Scientist: The target is Na(+)-translocating NADH-quinone reductase subunit F from Candidatus Thorarchaeota: MPKVTVVDFMGEIQKEFTVESGTKLLKALIDHEVEIVHTCGGNAKCTTCRVTIHKGVPTKKTQAQQERFERAIKSGQPQFDHPAVFLSCQVVVENDITVSASETFNSVIHDSLGKDTEDKVTPDPVWLDHEVPDWWGG

The starting design is a 66-residue minibinder: SKELNAFLRREKDRIKAAGIVELKRILEAGKRLGMSPRESKRIANRIMNMRFDEALAVLHRIYRAQ

Modelled complex:
């Protein structure tokens, strides 16, 4: 069973748990009480469920994520233009993975953590190849 | 190239190390303002994660431009 490790910016482990292979990452994070904002409920319509993947970067990505990131980059959000940023609602856990949540709850900004999320990736995924450059993971 | 990848990896590590220094400064400022350690950490991590990802996007553009 793959292990999910959640770290903060300093690399300190905040949560660590195992899931069945094929589990949607956003659902796993929520079920294990990881604080992660997910305004749209995990449909690739917002970017608030964004994670940075430090180890175990997937070699596949959804078309929905790709299109959402392209819109974000065009609108002046360059933080989505690097190979280890993913929407956790578009990640299926197949192997050990280490992540950090990029947007944490702040009552000044957020009304709630977000809408309920489905067990499966939504919308129905179209999987694309994802290249991970050598310099990211070594 | 091997040299470019090694350079970018070193720059990533340097940016992360500098970010940790800045994170600690933010935590210290929050303490002076009377914020809880938990709330200060939430804010500092949000700021630093966003800035780190922005810096890495610059490194990625350099990688792509070779």

Where do they meet?

Colleague: The binder's two helices cover the target's Phe9 and Met10, its Gln79 to Pro83 stretch, and its Trp135 and Trp136. Every structure and binding effect here is a computational prediction, not a measurement.

Scientist: Each candidate faces the incumbent, the best design so far. Is binding lower or higher after the binder changes Asp53Asn and Ala57Leu?

Colleague: Lower, by prediction. On helix 2, Leu57 adds contact with target Pro78, but Asn53 loses aspartate's salt bridge to target Arg50 and hydrogen bonds to target Thr52 and His82.

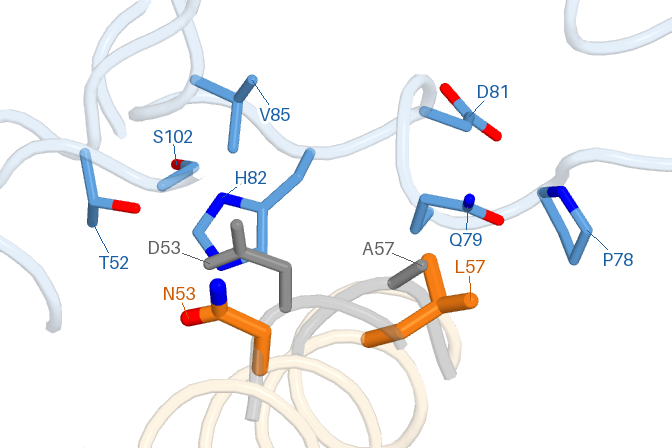
Asp53Asn and Ala57Leu, with old side chains gray, new ones orange, and target residues including Thr52, Pro78 and His82 blue. Throughout, dashed lines are the polar contacts of just the one model drawn; the text goes by what most predictions agree on, which may be fewer bonds.

Scientist: Does Ala57Leu alone make a better binder?

Colleague: No, a worse one in the model. Leucine keeps target Asp81 and reaches Pro78, but binder Asp53 loses its bonds to target Arg50 and Thr52. Bulk here may disturb that neighbor.

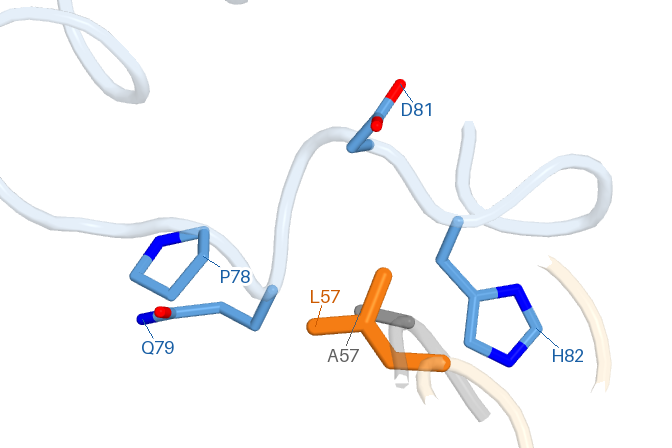
Ala57Leu beside target Pro78 and Asp81.

Scientist: Does Lys16Leu give the target a stronger partner?

Colleague: No, a far weaker one is predicted, with no reliable pose. Lys16, on helix 1, lies against target Phe9 and hydrogen-bonds to its backbone. Leucine's side chain cannot supply that bond, which probably matters.

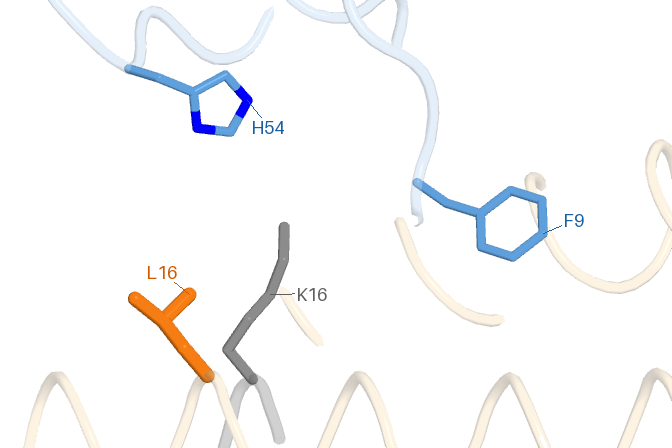
Lys16Leu near target Phe9 and His54.

Scientist: Is binding lower or higher after Asn5Ile?

Colleague: Much lower, as computed. Early in helix 1, Asn5 touches target Asp134 and Trp135 and bonds to the latter's backbone. Isoleucine lacks the polar amide, perhaps explaining why the binder's placement becomes uncertain.

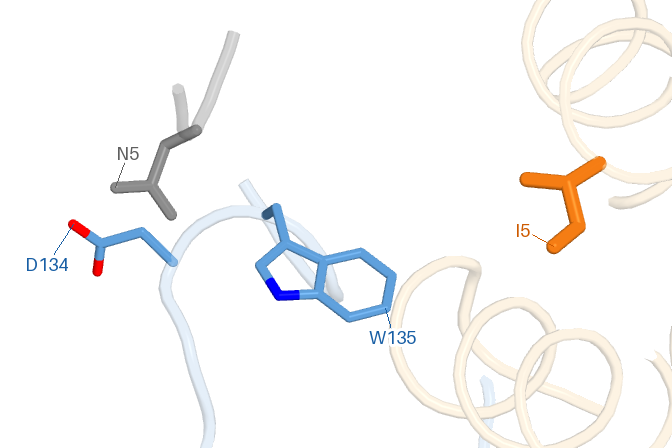
Asn5Ile overlaid on the earlier pose, beside target Asp134 and Trp135.

Scientist: Does Met50Arg improve the binder?

Colleague: Yes, the prediction says it does, making this the incumbent. Methionine on helix 2 only grazes the target's Arg50. The new arginine rests against target Gln79, while binder Arg46 gains a salt bridge to target Glu103. A long polar side chain seems to suit this polar surface.

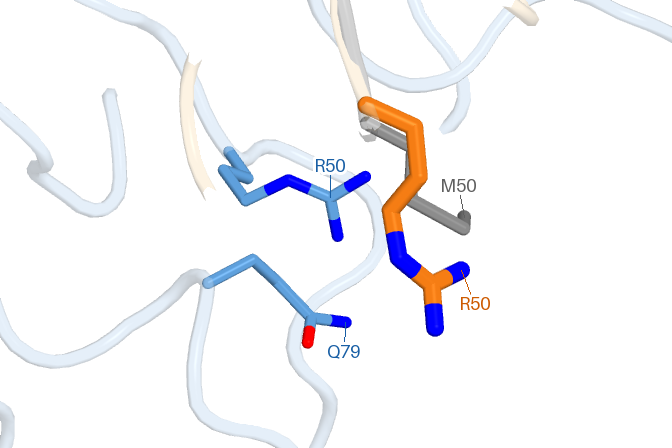
Met50Arg near the target's Arg50 and Gln79.

Scientist: Could you check whether Arg9Tyr with Ala57Asp gives a stronger partner?

Colleague: A far weaker one is expected, and no trustworthy pose emerges. On helix 1, Arg9 bonds to target Asp134's backbone and lies against Trp135. Tyrosine may not reproduce that, and Asp57 could repel target Asp81.

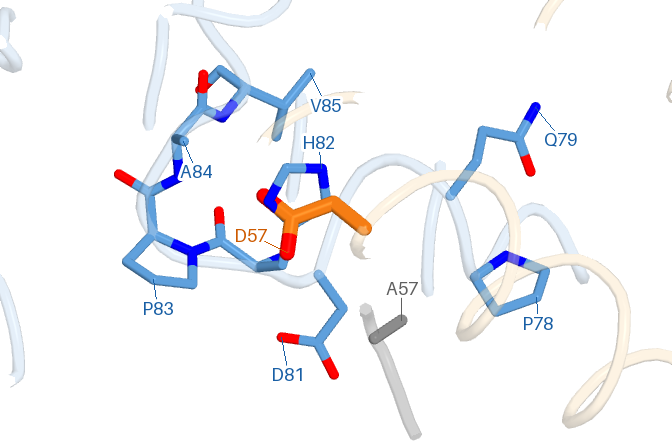
Ala57Asp overlaid on the earlier pose, near target Pro78 and Asp81.

Scientist: Is binding lower or higher after Arg9Ile and Arg64Leu?

Colleague: Far lower in the model. Ile9 still touches target Trp135 but drops the bond to Asp134, and Leu64, late in helix 2, forfeits a salt bridge to target Asp81. Binder Asn5 also disengages. Either change could be responsible.

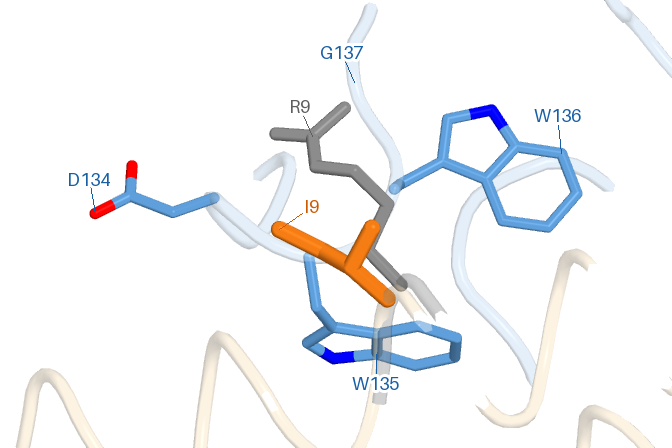
Arg9Ile beside target Asp134 and Trp135.

Scientist: Do Asn49His and Tyr63Met make a better binder?

Colleague: No, a much worse one, by prediction. On helix 2, His49 keeps target Phe9 and adds Ser102. Met63 retains target Pro133 and Trp135 but, lacking tyrosine's hydroxyl, loses the hydrogen bond to Glu131. Binder Asn5's hydrogen bond goes too.

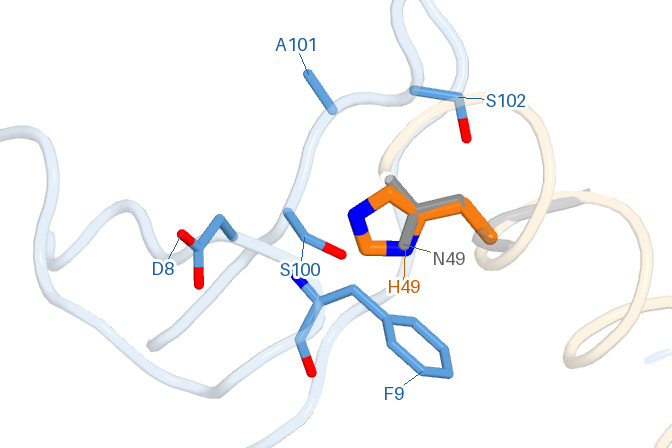
Asn49His near target Phe9 and Ser102.

Scientist: Does Met48Ser give a stronger partner?

Colleague: No, the computed partner is far weaker and cannot be placed with confidence. Met48 reaches from helix 2 to target Phe9, and serine is probably too short and polar to cover that ring.

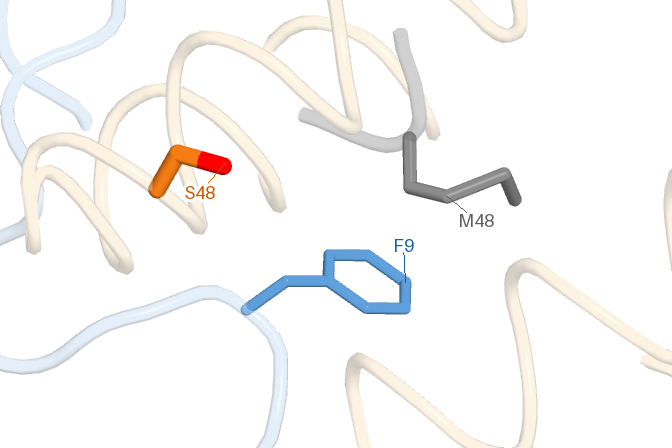
Met48Ser overlaid on the earlier pose, beside target Phe9.

Scientist: Is binding lower or higher with Asn5His, Lys16Ala and Ala57Lys?

Colleague: Predicted binding is much lower, without a dependable pose. The changes replace two side chains that bond to the target backbone, at Trp135 and Phe9, and add bulk near target Pro78. Their effects cannot be separated.

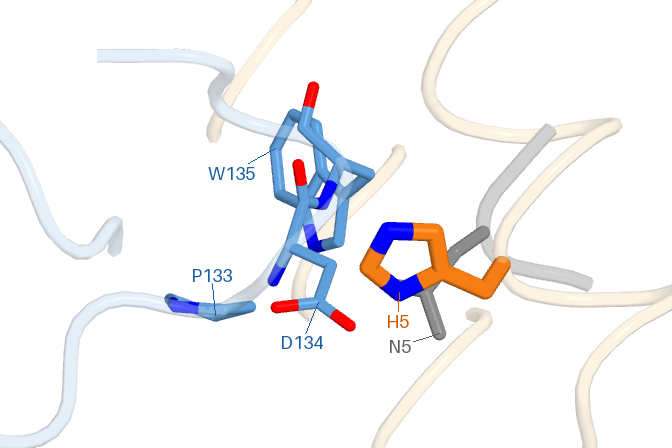
Asn5His overlaid on the earlier pose, near target Asp134 and Trp135.

Scientist: Do Leu8Tyr, Asn45Tyr and Tyr63His improve the binder?

Colleague: No, it is modelled as worse. Tyr8 on helix 1 keeps contact with target Trp135. Tyr45 on helix 2 trades a hydrogen bond to target Phe9's backbone for one to Asp8. The smaller His63 bonds to target Trp135 but gives up Glu131 and Pro133. The new bonds apparently fail to compensate.

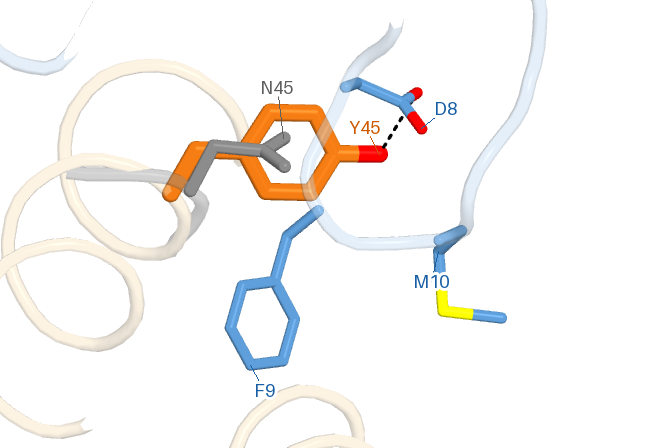
Asn45Tyr beside target Asp8 and Phe9.

Scientist: Does Gly19Val give the target a stronger partner?

Colleague: No, a far weaker one is predicted. Valine on helix 1 presses against target Phe9, which glycine hardly reaches, yet binder Asn5, Asn5's distant partners on helix 2, Asp53 and Leu56, each lose a contact. The branched side chain may shift how the whole binder sits.

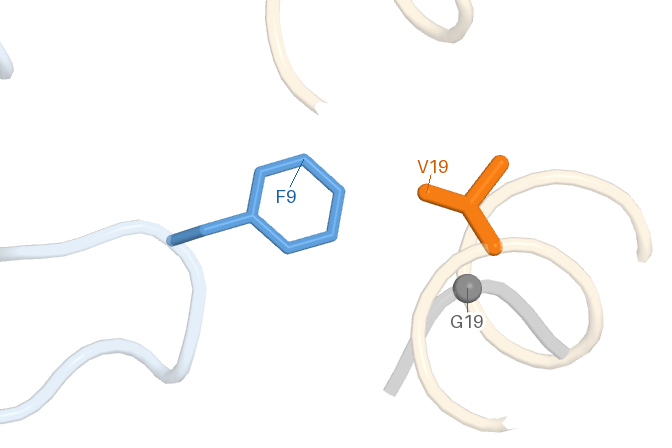
Gly19Val beside target Phe9.

Scientist: Is binding lower or higher after Lys24Ile and Arg61Asn?

Colleague: Far lower, as computed, and the pose is uncertain. Lys24 on helix 1 merely brushes target Met10, as Arg61 on helix 2 does target Asp81, so the contacts don't explain this.

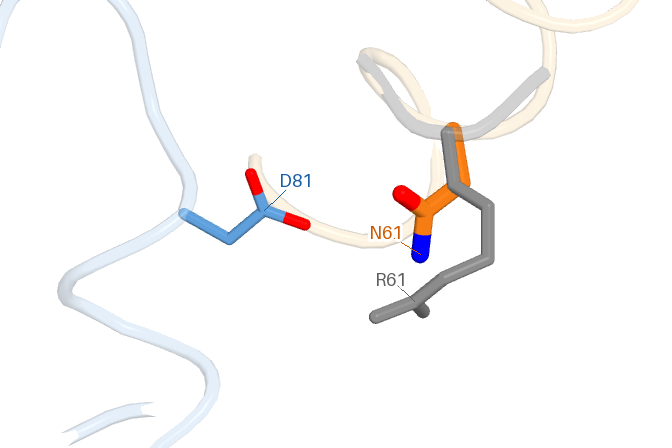
Arg61Asn near target Asp81.

Scientist: Do Lys16Arg, Asn45Asp and Asp53Asn make a better binder?

Colleague: Yes, by prediction, and all three join the incumbent. Arg16 bonds to the backbones of target Phe9 and Met10, while Asn53 preserves hydrogen bonds to target Thr52 and His82. Asp45 loses its bond to target Phe9 and sits near the like-charged Asp8, but binder Lys41 gains a salt bridge to that aspartate, and binder Arg38 one to target Glu35. No single change can take the credit.

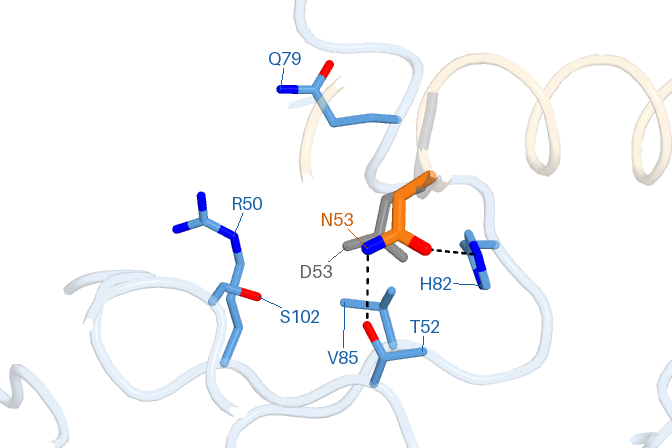
Asp53Asn among target Arg50, Thr52 and His82.

Scientist: Could you check whether Arg16Lys with Leu23Tyr gives a stronger partner?

Colleague: Yes, a stronger one is expected, and it becomes the incumbent. The restored Lys16 gives up the bond to target Met10 but again lies against Phe9. Tyr23 on helix 1 touches both, as leucine does. Its ring may cover them better, though neither change is isolated.

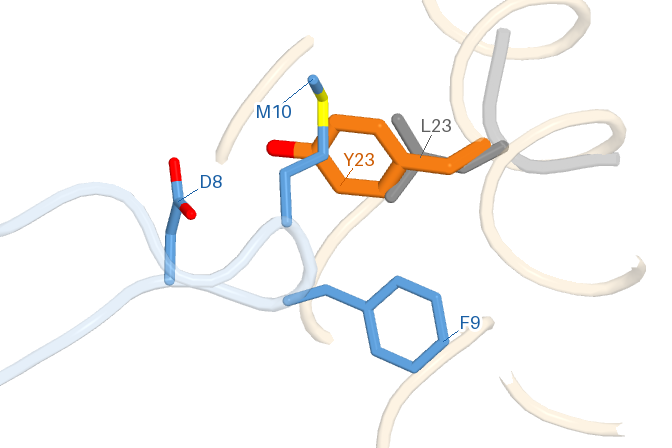
Leu23Tyr beside target Phe9 and Met10.

Scientist: Is binding lower or higher after Ala57Asn and His60Tyr?

Colleague: Lower in the model. Asn57 adds bonds to the backbones of target Pro78 and Asp81, and Tyr60, a turn further along, adds target Pro133. However, binder Asn5 loses its bond to target Trp135, so the larger residues may unsettle the fit.

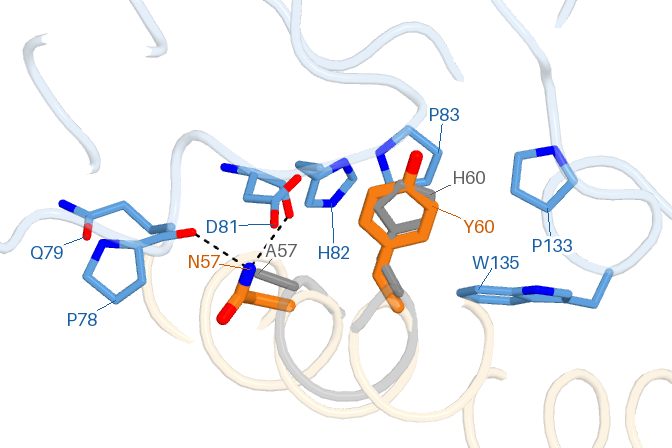
His60Tyr and Ala57Asn near target Pro78, Asp81 and Trp135.

Scientist: Do Lys16Phe, Arg38Gly and Tyr63His improve the binder?

Colleague: No, it is predicted to be worse. Phe16 touches target Phe9 without the hydrogen bond, Gly38 on helix 2 loses the salt bridge to target Glu35, and His63 bonds to target Trp135 instead of Glu131. New contacts with target Thr104 seem insufficient.

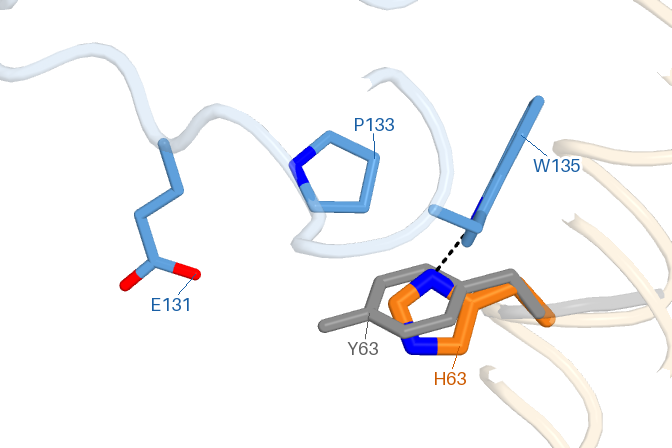
Tyr63His among target Glu131, Pro133 and Trp135.

Scientist: Do Arg38Gly and Asp45Pro give a stronger partner?

Colleague: No, a far weaker one, as computed. In the incumbent, Arg38 pairs with target Glu35 and Asp45 bonds to target Phe9's backbone. Neither replacement holds a lasting contact, and binder Lys41 releases target Asp8. Glycine and proline may also destabilize helix 2.

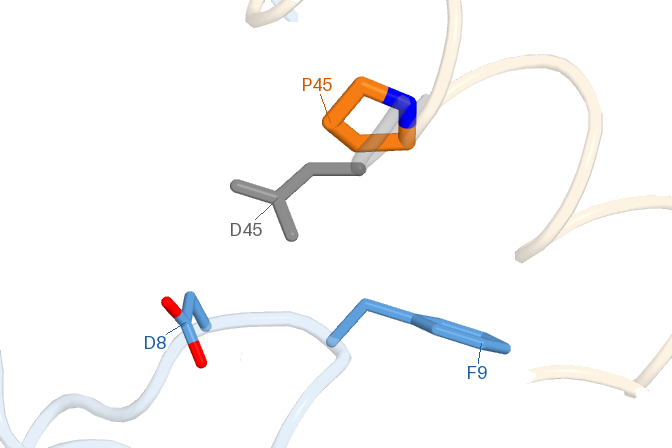
Asp45Pro beside target Asp8 and Phe9.

Scientist: Is binding lower or higher after Lys12Ile, Ile20Trp and Lys41His?

Colleague: Much lower, by prediction. On helix 1, Ile12 still touches both target tryptophans but loses the bond to Trp136's backbone. Trp20 gains a bond to target Phe9's backbone while binder Lys16 loses its own. On helix 2, the shorter His41 no longer pairs with target Asp8.

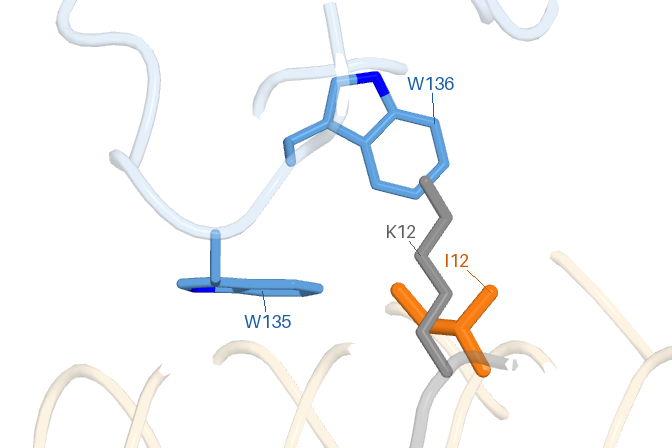
Lys12Ile beside target Trp135 and Trp136.

Scientist: Which candidate is best overall?

Colleague: The one carrying Leu23Tyr, Asn45Asp, Met50Arg and Asp53Asn. It is predicted to bind far better than the start, with a confidently modelled interface: SKELNAFLRREKDRIKAAGIVEYKRILEAGKRLGMSPRESKRIADRIMNRRFNEALAVLHRIYRAQ

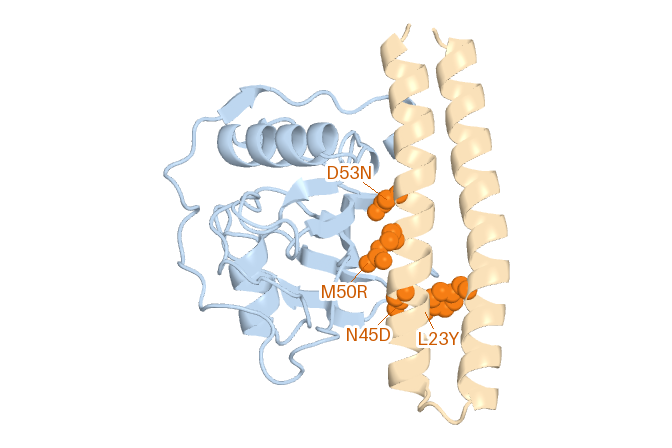
The final complex, with target pale blue, binder pale orange, and side chains that differ from the start as orange spheres.

Scientist: What does this target want from a binder?

Colleague: The predictions favor hydrophobic cover bordered by hydrogen bonds to the target backbone. Around target Phe9, binder Ile20, Tyr23, Met48 and Phe52 supply the cover, with lysine or arginine at 16 as donor. Around the target tryptophans, binder Leu8, Leu56, Leu59, His60 and Tyr63 pack, while Asn5, Arg9 and Lys12 make the bonds.

They also favor binder Asn53 facing target Thr52 and His82, and positive side chains at binder positions 38, 41, 42, 46, 50 and 64 facing target acids, though much of that evidence comes from combined changes or contacts alone. They argue against enlarging binder Gly19 or Ala57, shrinking Met48, putting helix breakers in helix 2, and trading hydrogen-bonding side chains for purely hydrophobic ones.